Student: The target is large ribosomal subunit protein eL31 from Halobacterium salinarum: SASEFDDRFVTVPLRDVTKVPSHERAGEAMNIIRQHLAKQFAVDEDAVRLDPSINDAVWSEGNNNPPRKLRVHAGSFAEDGETVVEADYEG

The starting antibody Fv is: VH: QVQLVQSGAEVKKPGASVKVSCKAFGYTFTNYAIHWVRQAPGQGLEWVGWIGRGSGITRYAQKFQGRVTMTRDTSISTAYMELSRLRSDDTAVYYCARGSEFIIRSILMYWGQGTMVTVSS VL: DIQMTQSPSSVSASVGDRVTIACQASQSIGDYLNWYQQRPGKAPQLLIYKASKLHSGVPSRFSGSGSGTDFTLTINSLQPEDFATYYCQQGSYGTATFGGGTKLEIK

The two are predicted to dock like this:
């Protein structure tokens, strides 16, 4: 039968982190990743599950220096009648 | 503490079906997928599929599509794999293994002891 | 379908040797590559996950490396208990494809 599982690599641009003070940039990067994936997969932000590896990648250079973009592995699937997105960091 | 205990060995004739069970202990059963992996005598590991968390969505390797059905009974923390229209090359040890909470990332950290299924005329 | 090619299919080595086992994916799987050890008559056991992370209790003589399509398992200073078959497994794309296995035999 047709697969309901859809996964792929997504490169999330993080340039908009510069719109917040430098000490808030890692946290803003996490917000941007969640928002981007929610839009890419057409789900609410609260349906996006980010693996701790994404947070580790964003914070690896400290709060002030998140990467300019981050390539993640993300997929969607149906769970209890809702579409859910899961993502992990692809190095 | 995490443990997967499988049903006993089965001997079947070609054309029959087999249903193997896998009872889980030591974790919240519905938070993790259960994978099924088989190994023919003297051969390597072959992934059969998984039954997922939540409502129990399934995904099967293409080779088994149409012959395998994976189910579960969450009230007794037990997963099942049923393989139909058995043939002699289905003879194998069938393992269950717990996946990760992330369905897109398959790490098989805990394995059952295996169930030998022998298909012979 | 992602195909996993594992080499060599078998290797003979002496205690104390350094052994390297290769695994290649037919397309990029990032770092979603796991390694398993299977001793005769036993279920497989997780050895390394996410290409390079040692599972709890695994001796430090085991290491993994690689990303994308090419991965390596290395055993430094081979011990008698390392006599087993080793499998790589891709954990990407919602599937769990295994390599063909490498049987490690002690000379």
């Amino acid at each position: 039968s047709a697969s309901e599982f859809d996964d792929r690599f997504v490169t999330v641009p993080l340039r908009d982190v510069t719109k917040v003070p430098s000490h808030e940039r890692a946290g803003e990067a996490m917000n941007i990743i969640r928002q981007h994936l929610a839009k890419q997969f057409a789900v609410d932000e609260d349906a996006v599950r980010l693996d701790p590896s994404i947070n580790d990648a964003v914070w690896s250079e400290g709060n002030n220096n998140p990467p300019r973009k981050l390539r993640v592995h993300a997929g969607s699937f149906a769970e209890d009648g809702e579409t859910v997105v899961e993502a992990d960091y692809e190095g | 503490q995490v443990q997967l205990v499988q049903s006993g060995a089965e001997v079947k004739k070609p054309g029959a079906s087999v249903k193997v069970s896998c009872k889980a202990f030591g974790y919240t059963f519905t938070n993790y997928a259960i994978h099924w992996v088989r190994q023919a005598p003297g051969q390597g590991l072959e992934w059969v599929g998984w039954i997922g968390r939540g409502s129990g969505i399934t995904r099967y390797a293409q080779k088994f599509q149409g012959r395998v059905t994976m189910t579960r009974d969450t009230s007794i923390s037990t997963a099942y794999m049923e393989l139909s229209r058995l043939r002699s090359d289905d003879t194998a040890v069938y393992y269950c293994a717990r996946g990760s909470e992330f369905i897109i990332r398959s790490i098989l950290m805990y394995w059952g002891q295996g169930t030998m299924v022998t298909v012979s005329s | 379908d992602i195909q996993m090619t594992q080499s060599p299919s078998s290797v003979s080595a002496s205690v104390g040797d350094r052994v390297t086992i290769a695994c290649q994916a037919s397309q990029s799987i990032g770092d979603y590559l796991n390694w398993y050890q299977q001793r005769p008559g036993k279920a497989p056991q997780l050895l390394i996950y996410k290409a390079s992370k040692l599972h709890s209790g695994v001796p430090s003589r085991f290491s993994g490396s690689g990303s994308g399509t090419d991965f390596t398992l290395t055993i430094n200073s081979l011990q008698p208990e390392d006599f087993a078959t080793y499998y790589c497994q891709q954990g990407s794309y919602g599937t769990a494809t295994f390599g063909g296995g490498t049987k490690l035999e002690i000379k």

Tutor: Every structure and binding outcome we discuss is a computational prediction, with no assay behind it.

Student: Numbering each chain sequentially, the first candidate is light-chain Ser92Asn. The starting design has no reliable pose, so the serine's contacts are unknown. Is this bad news for binding?

Tutor: Yes, predicted binding suffers, and we keep serine. The mutant can't be placed reliably either, so no contact explains the drop.

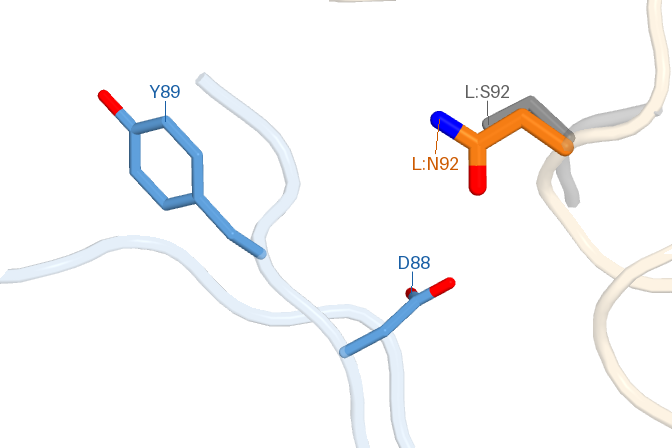
Light-chain Ser92Asn is shown with the old binder overlaid on the new pose, the old side chain gray, the new one orange, and target Asp88 and Tyr89 blue. The close-ups each come from a single predicted structure, whose polar contacts are dashed; the text goes by what most predictions agree on, which may be fewer bonds.

Student: Heavy-chain Ile104 has no known partners either. Should Ile104Lys go into affinity maturation?

Tutor: No; it seems to undermine predicted binding slightly. A charge may be unwelcome in place of this hydrophobic side chain, but the pose remains too uncertain to say.

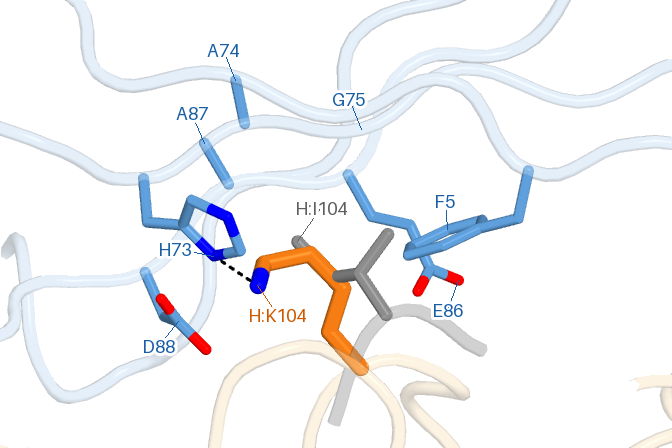
Heavy-chain Ile104Lys is shown with target residues including Phe5, His73 and Glu86.

Student: Would light-chain Gly30Lys, at another position with unknown contacts, hurt the antibody's grip?

Tutor: No, binding is expected to hold steady. No dependable pose emerges, and glycine stays.

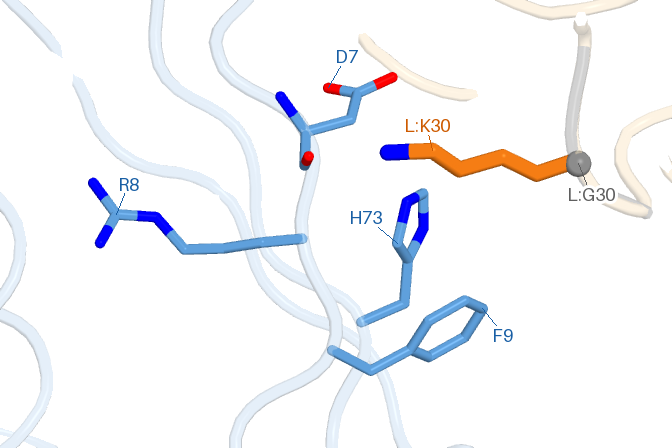
Light-chain Gly30Lys is shown near target Asp7, Arg8, Phe9 and His73, with the old binder overlaid on the new pose.

Student: We can't assign contacts to light-chain Asp31 yet. Frankly, is Asp31Ser bad news?

Tutor: No, good news: predicted binding rises, and this becomes the baseline. A credible pose appears, with Ser31 making both backbone and side-chain hydrogen bonds to target Glu90. Aspartate probably repels that glutamate, whereas a neutral hydroxyl can pair with it.

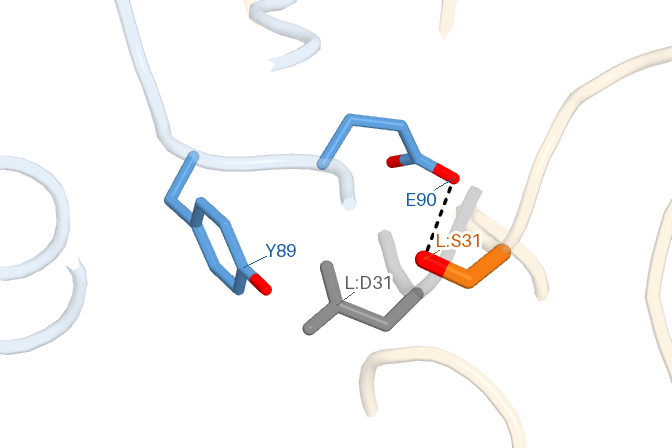
Light-chain Asp31Ser is shown with target Tyr89 and Glu90.

Student: In that pose, heavy-chain Glu101 in CDR-H3 only grazes target Glu86. Should Glu101Leu go forward?

Tutor: No; it appears to weaken computed binding, and the pose becomes uncertain again. So faint a contact doesn't explain that, though the loop may prefer a polar residue here.

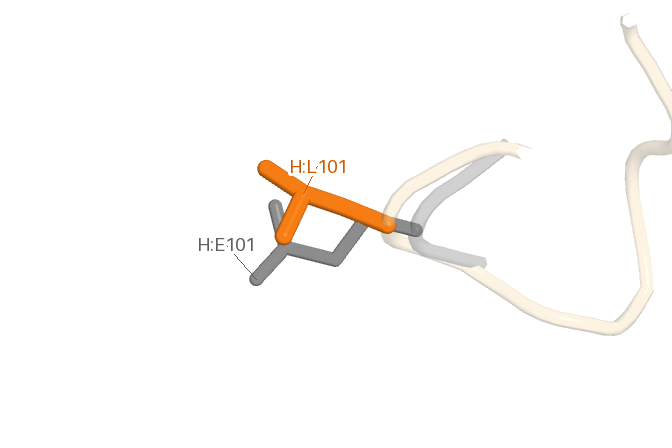
Heavy-chain Glu101Leu is shown with no target residue close enough to draw.

Student: Its neighbour, heavy-chain Phe102, rests against target Arg49, Leu50, Asp51, Glu86 and Ala87. Would Phe102Ile loosen the grip?

Tutor: Yes, slightly, in the prediction, so phenylalanine stays. Isoleucine reaches only Asp51 and Glu86. CDR-H2 gains contacts, but losses elsewhere include the salt bridge from heavy-chain Arg105 to target Asp51. A smaller, branched side chain probably covers this patch less well than a flat ring.

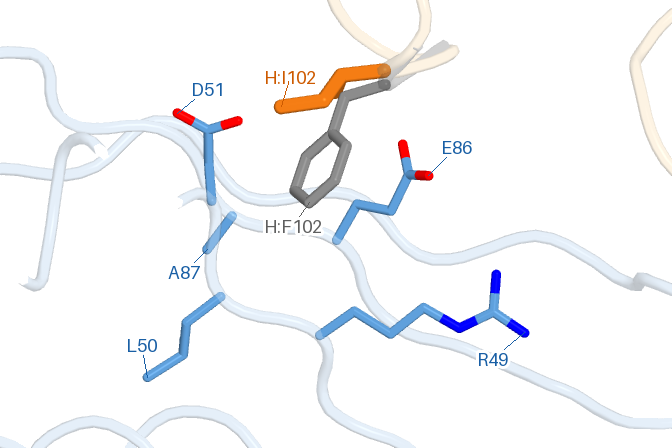
Heavy-chain Phe102Ile is shown with target Arg49, Leu50, Asp51, Glu86 and Ala87.

Student: On that same patch, is heavy-chain Phe102Tyr bad news?

Tutor: No, the prediction is neutral, and the baseline stands. Tyrosine keeps the ring's contacts except Ala87 and hydrogen-bonds to the backbone of target Leu50. Packing elsewhere shows both gains and losses. The ring seems to matter more than the hydroxyl.

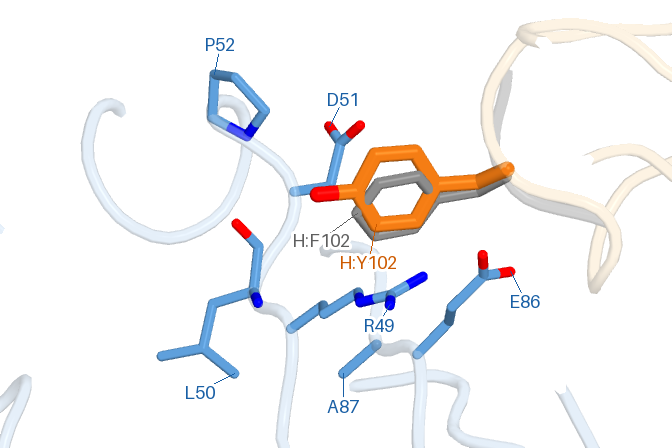
Heavy-chain Phe102Tyr is shown with target residues including Arg49, Leu50, Asp51 and Glu86.

Student: Should heavy-chain Phe102Lys, putting a positive charge where the ring meets target Arg49 and Asp51, go into affinity maturation?

Tutor: No; predicted binding falls sharply, and no trustworthy pose remains. Despite the acidic residues nearby, lysine probably can't replace the ring's broad packing surface, and Arg49 may repel it.

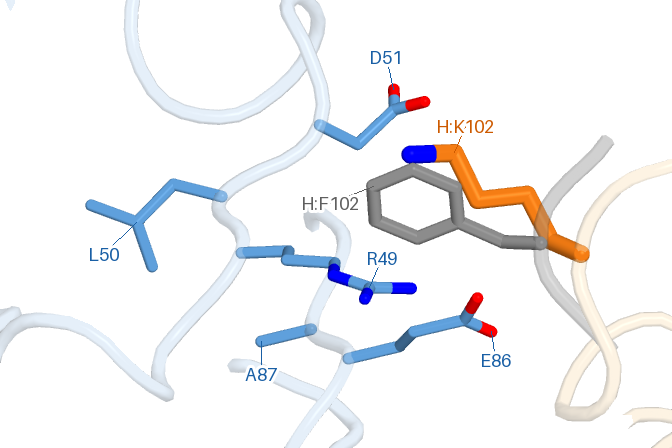
Heavy-chain Phe102Lys is shown with target Arg49, Leu50, Asp51, Glu86 and Ala87.

Student: Heavy-chain Arg53 in CDR-H2 forms salt bridges with target Glu79 and Glu86, but sits near the like-charged Arg49. Would Arg53Asn hurt the grip?

Tutor: Yes, it is predicted to weaken binding greatly, so arginine stays. The mutant has no convincing pose. Short, neutral asparagine can't form those salt bridges, which apparently outweigh any repulsion from Arg49.

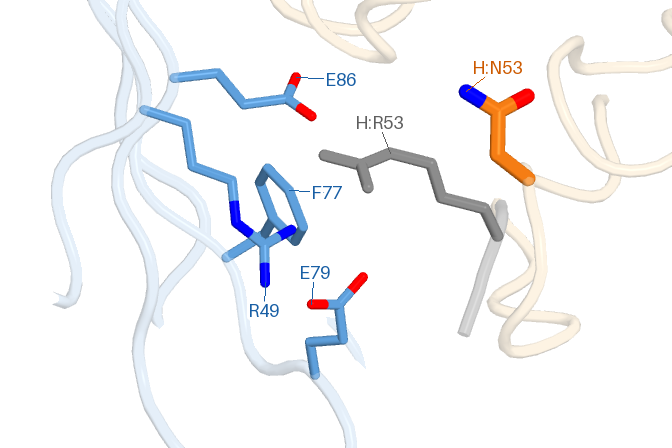
Heavy-chain Arg53Asn is shown with target Arg49, Phe77, Glu79 and Glu86.

Student: Light-chain Ser28 in CDR-L1 makes no consistent contact with the target. Is Ser28Tyr bad news?

Tutor: No, good news: modelled binding rises, and the mutation joins the baseline. Tyrosine lies against target Phe9 and Arg71 and hydrogen-bonds to Arg71. Light-chain Tyr93 also picks up Phe9, while heavy-chain Trp50 loses target Phe5. The larger side chain likely spans a gap that serine can't.

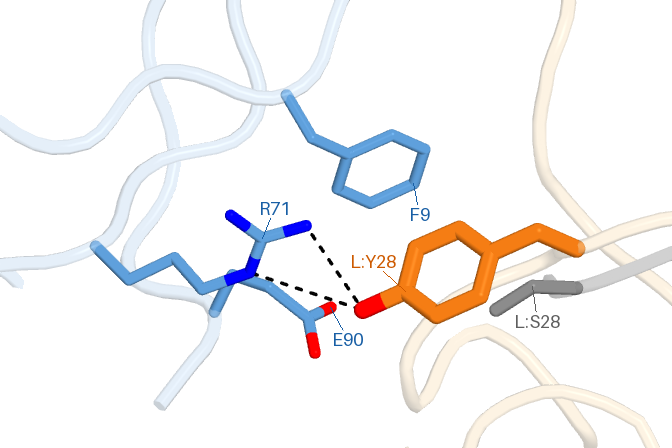
Light-chain Ser28Tyr is shown with target Phe9, Arg71 and Glu90.

Student: Heavy-chain Ser55 in CDR-H2 touches target Asp80. Should Ser55Gly go forward?

Tutor: Yes; it seems to boost predicted binding, so it enters the baseline. Glycine has no lasting target contact itself, but heavy-chain Trp50 regains target Phe5, and light-chain Lys50 gains a salt bridge to target Glu90. The benefit may be indirect, with a more flexible backbone letting the antibody settle differently.

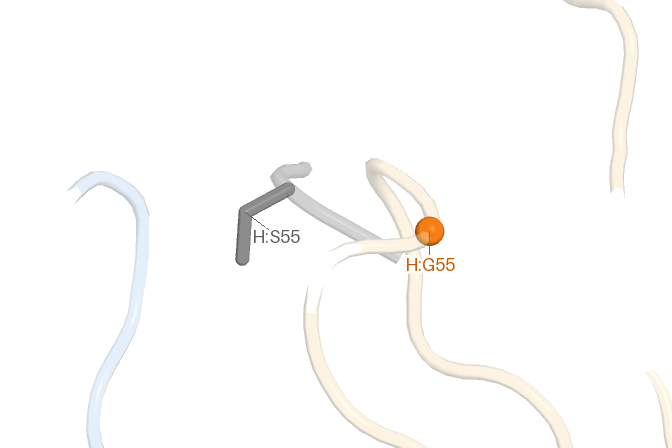
Heavy-chain Ser55Gly is shown with the old binder overlaid on the new pose and no target residue near enough to draw.

Student: Light-chain Tyr28 now sits against target Phe9 and hydrogen-bonds to Arg71. Would reverting it with Tyr28Ser hurt this baseline's grip?

Tutor: Yes, binding is expected to weaken, so we keep tyrosine. Serine loses both contacts, and the bridge from light-chain Lys50 to target Glu90 goes too, although heavy-chain Gly56 gains a backbone hydrogen bond to target Ser3. This supports the idea that tyrosine's reach matters.

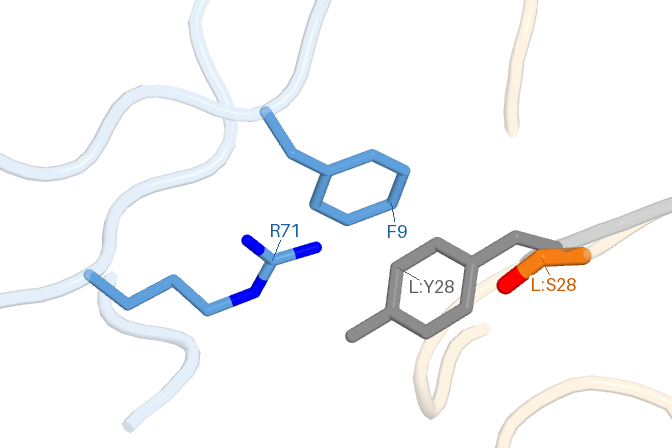
Light-chain Tyr28Ser is shown with target Phe9 and Arg71.

Student: Back at heavy-chain Glu101, which just brushes target Glu86, is Glu101Asn bad news?

Tutor: No, it's neutral news for predicted binding, and glutamate stays. Asparagine touches Glu86 just as lightly. Light-chain Tyr93 gains packing against target Asp7, while light-chain Lys50 loses its bridge to Glu90. Given leucine's result on an earlier baseline, polarity may matter more than charge here.

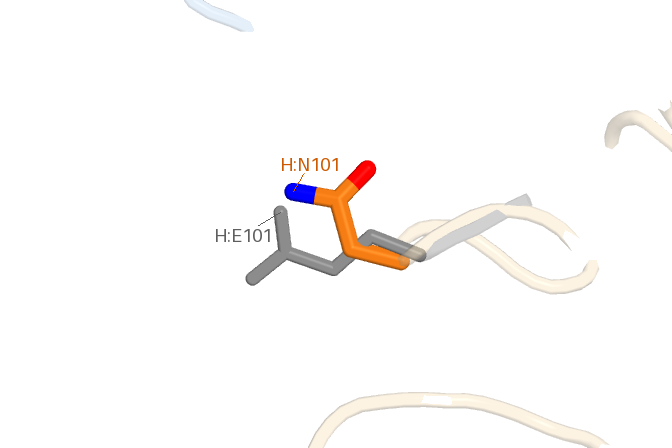
Heavy-chain Glu101Asn is shown with no target residue within drawing range.

Student: Heavy-chain Phe102 currently covers target Arg49, Leu50, Asp51 and Glu86. Should Phe102Tyr go into affinity maturation on this baseline?

Tutor: It's optional; computed binding seems unaffected, and phenylalanine stays. Tyrosine keeps that packing and hydrogen-bonds to the backbones of Leu50 and Asp51. Those bonds may only repay the cost of taking the hydroxyl out of water.

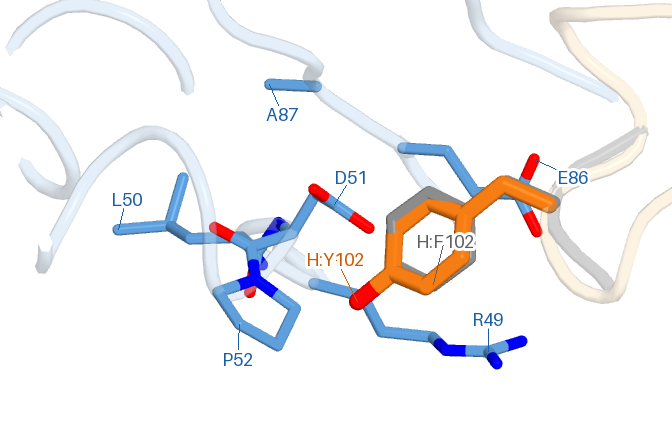
Heavy-chain Phe102Tyr is shown with target Arg49, Leu50, Asp51, Pro52, Glu86 and Ala87.

Student: Which design comes out best overall?

Tutor: The one combining light-chain Asp31Ser and Ser28Tyr with heavy-chain Ser55Gly. It is predicted to bind far better than the start, with moderate confidence in the modelled interface. Its sequence is: VH: QVQLVQSGAEVKKPGASVKVSCKAFGYTFTNYAIHWVRQAPGQGLEWVGWIGRGGGITRYAQKFQGRVTMTRDTSISTAYMELSRLRSDDTAVYYCARGSEFIIRSILMYWGQGTMVTVSS VL: DIQMTQSPSSVSASVGDRVTIACQASQYIGSYLNWYQQRPGKAPQLLIYKASKLHSGVPSRFSGSGSGTDFTLTINSLQPEDFATYYCQQGSYGTATFGGGTKLEIK

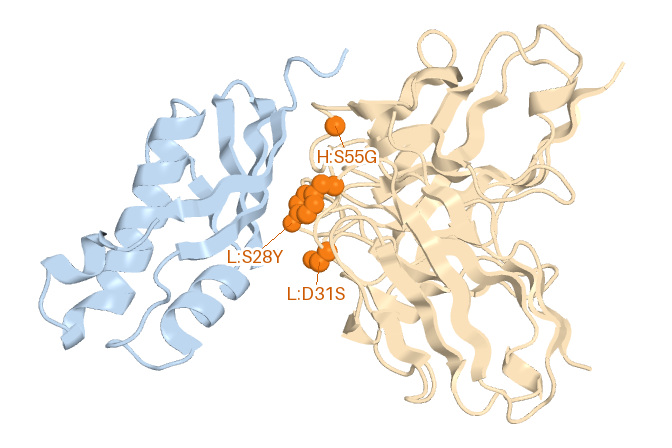
The final complex is shown with the target pale blue, the antibody pale orange, and side chains that differ from the start as orange spheres.

Student: So what does this target want from a binder?

Tutor: On this acidic site, made mostly of strands, the predictions favor well-placed positive charges. Heavy-chain Arg53 pairs with target Glu79 and Glu86, heavy-chain Arg105 with Asp51 and Asp88, and light-chain Lys50 with Asp88 and Glu90, though only Arg53 is probed by a mutation.

They also favor an aromatic ring at heavy-chain 102, tyrosine at light-chain 28 to reach target Phe9 and Arg71, and a small, neutral hydrogen-bonding residue at light-chain 31. In the model, heavy-chain Ile103 and Ile104 cover target Phe5 and make backbone hydrogen bonds to Glu86, while light-chain Tyr32 and Tyr93 meet target Phe9. Glycine suits heavy-chain 55, and a polar residue seems to suit heavy-chain 101.

The predictions argue against an acid facing target Glu90, losing heavy-chain Arg53, asparagine at light-chain 92, and lysine in place of heavy-chain Phe102 or, more mildly, Ile104. Even on an acidic target, positive charge seems a poor substitute for hydrophobic packing.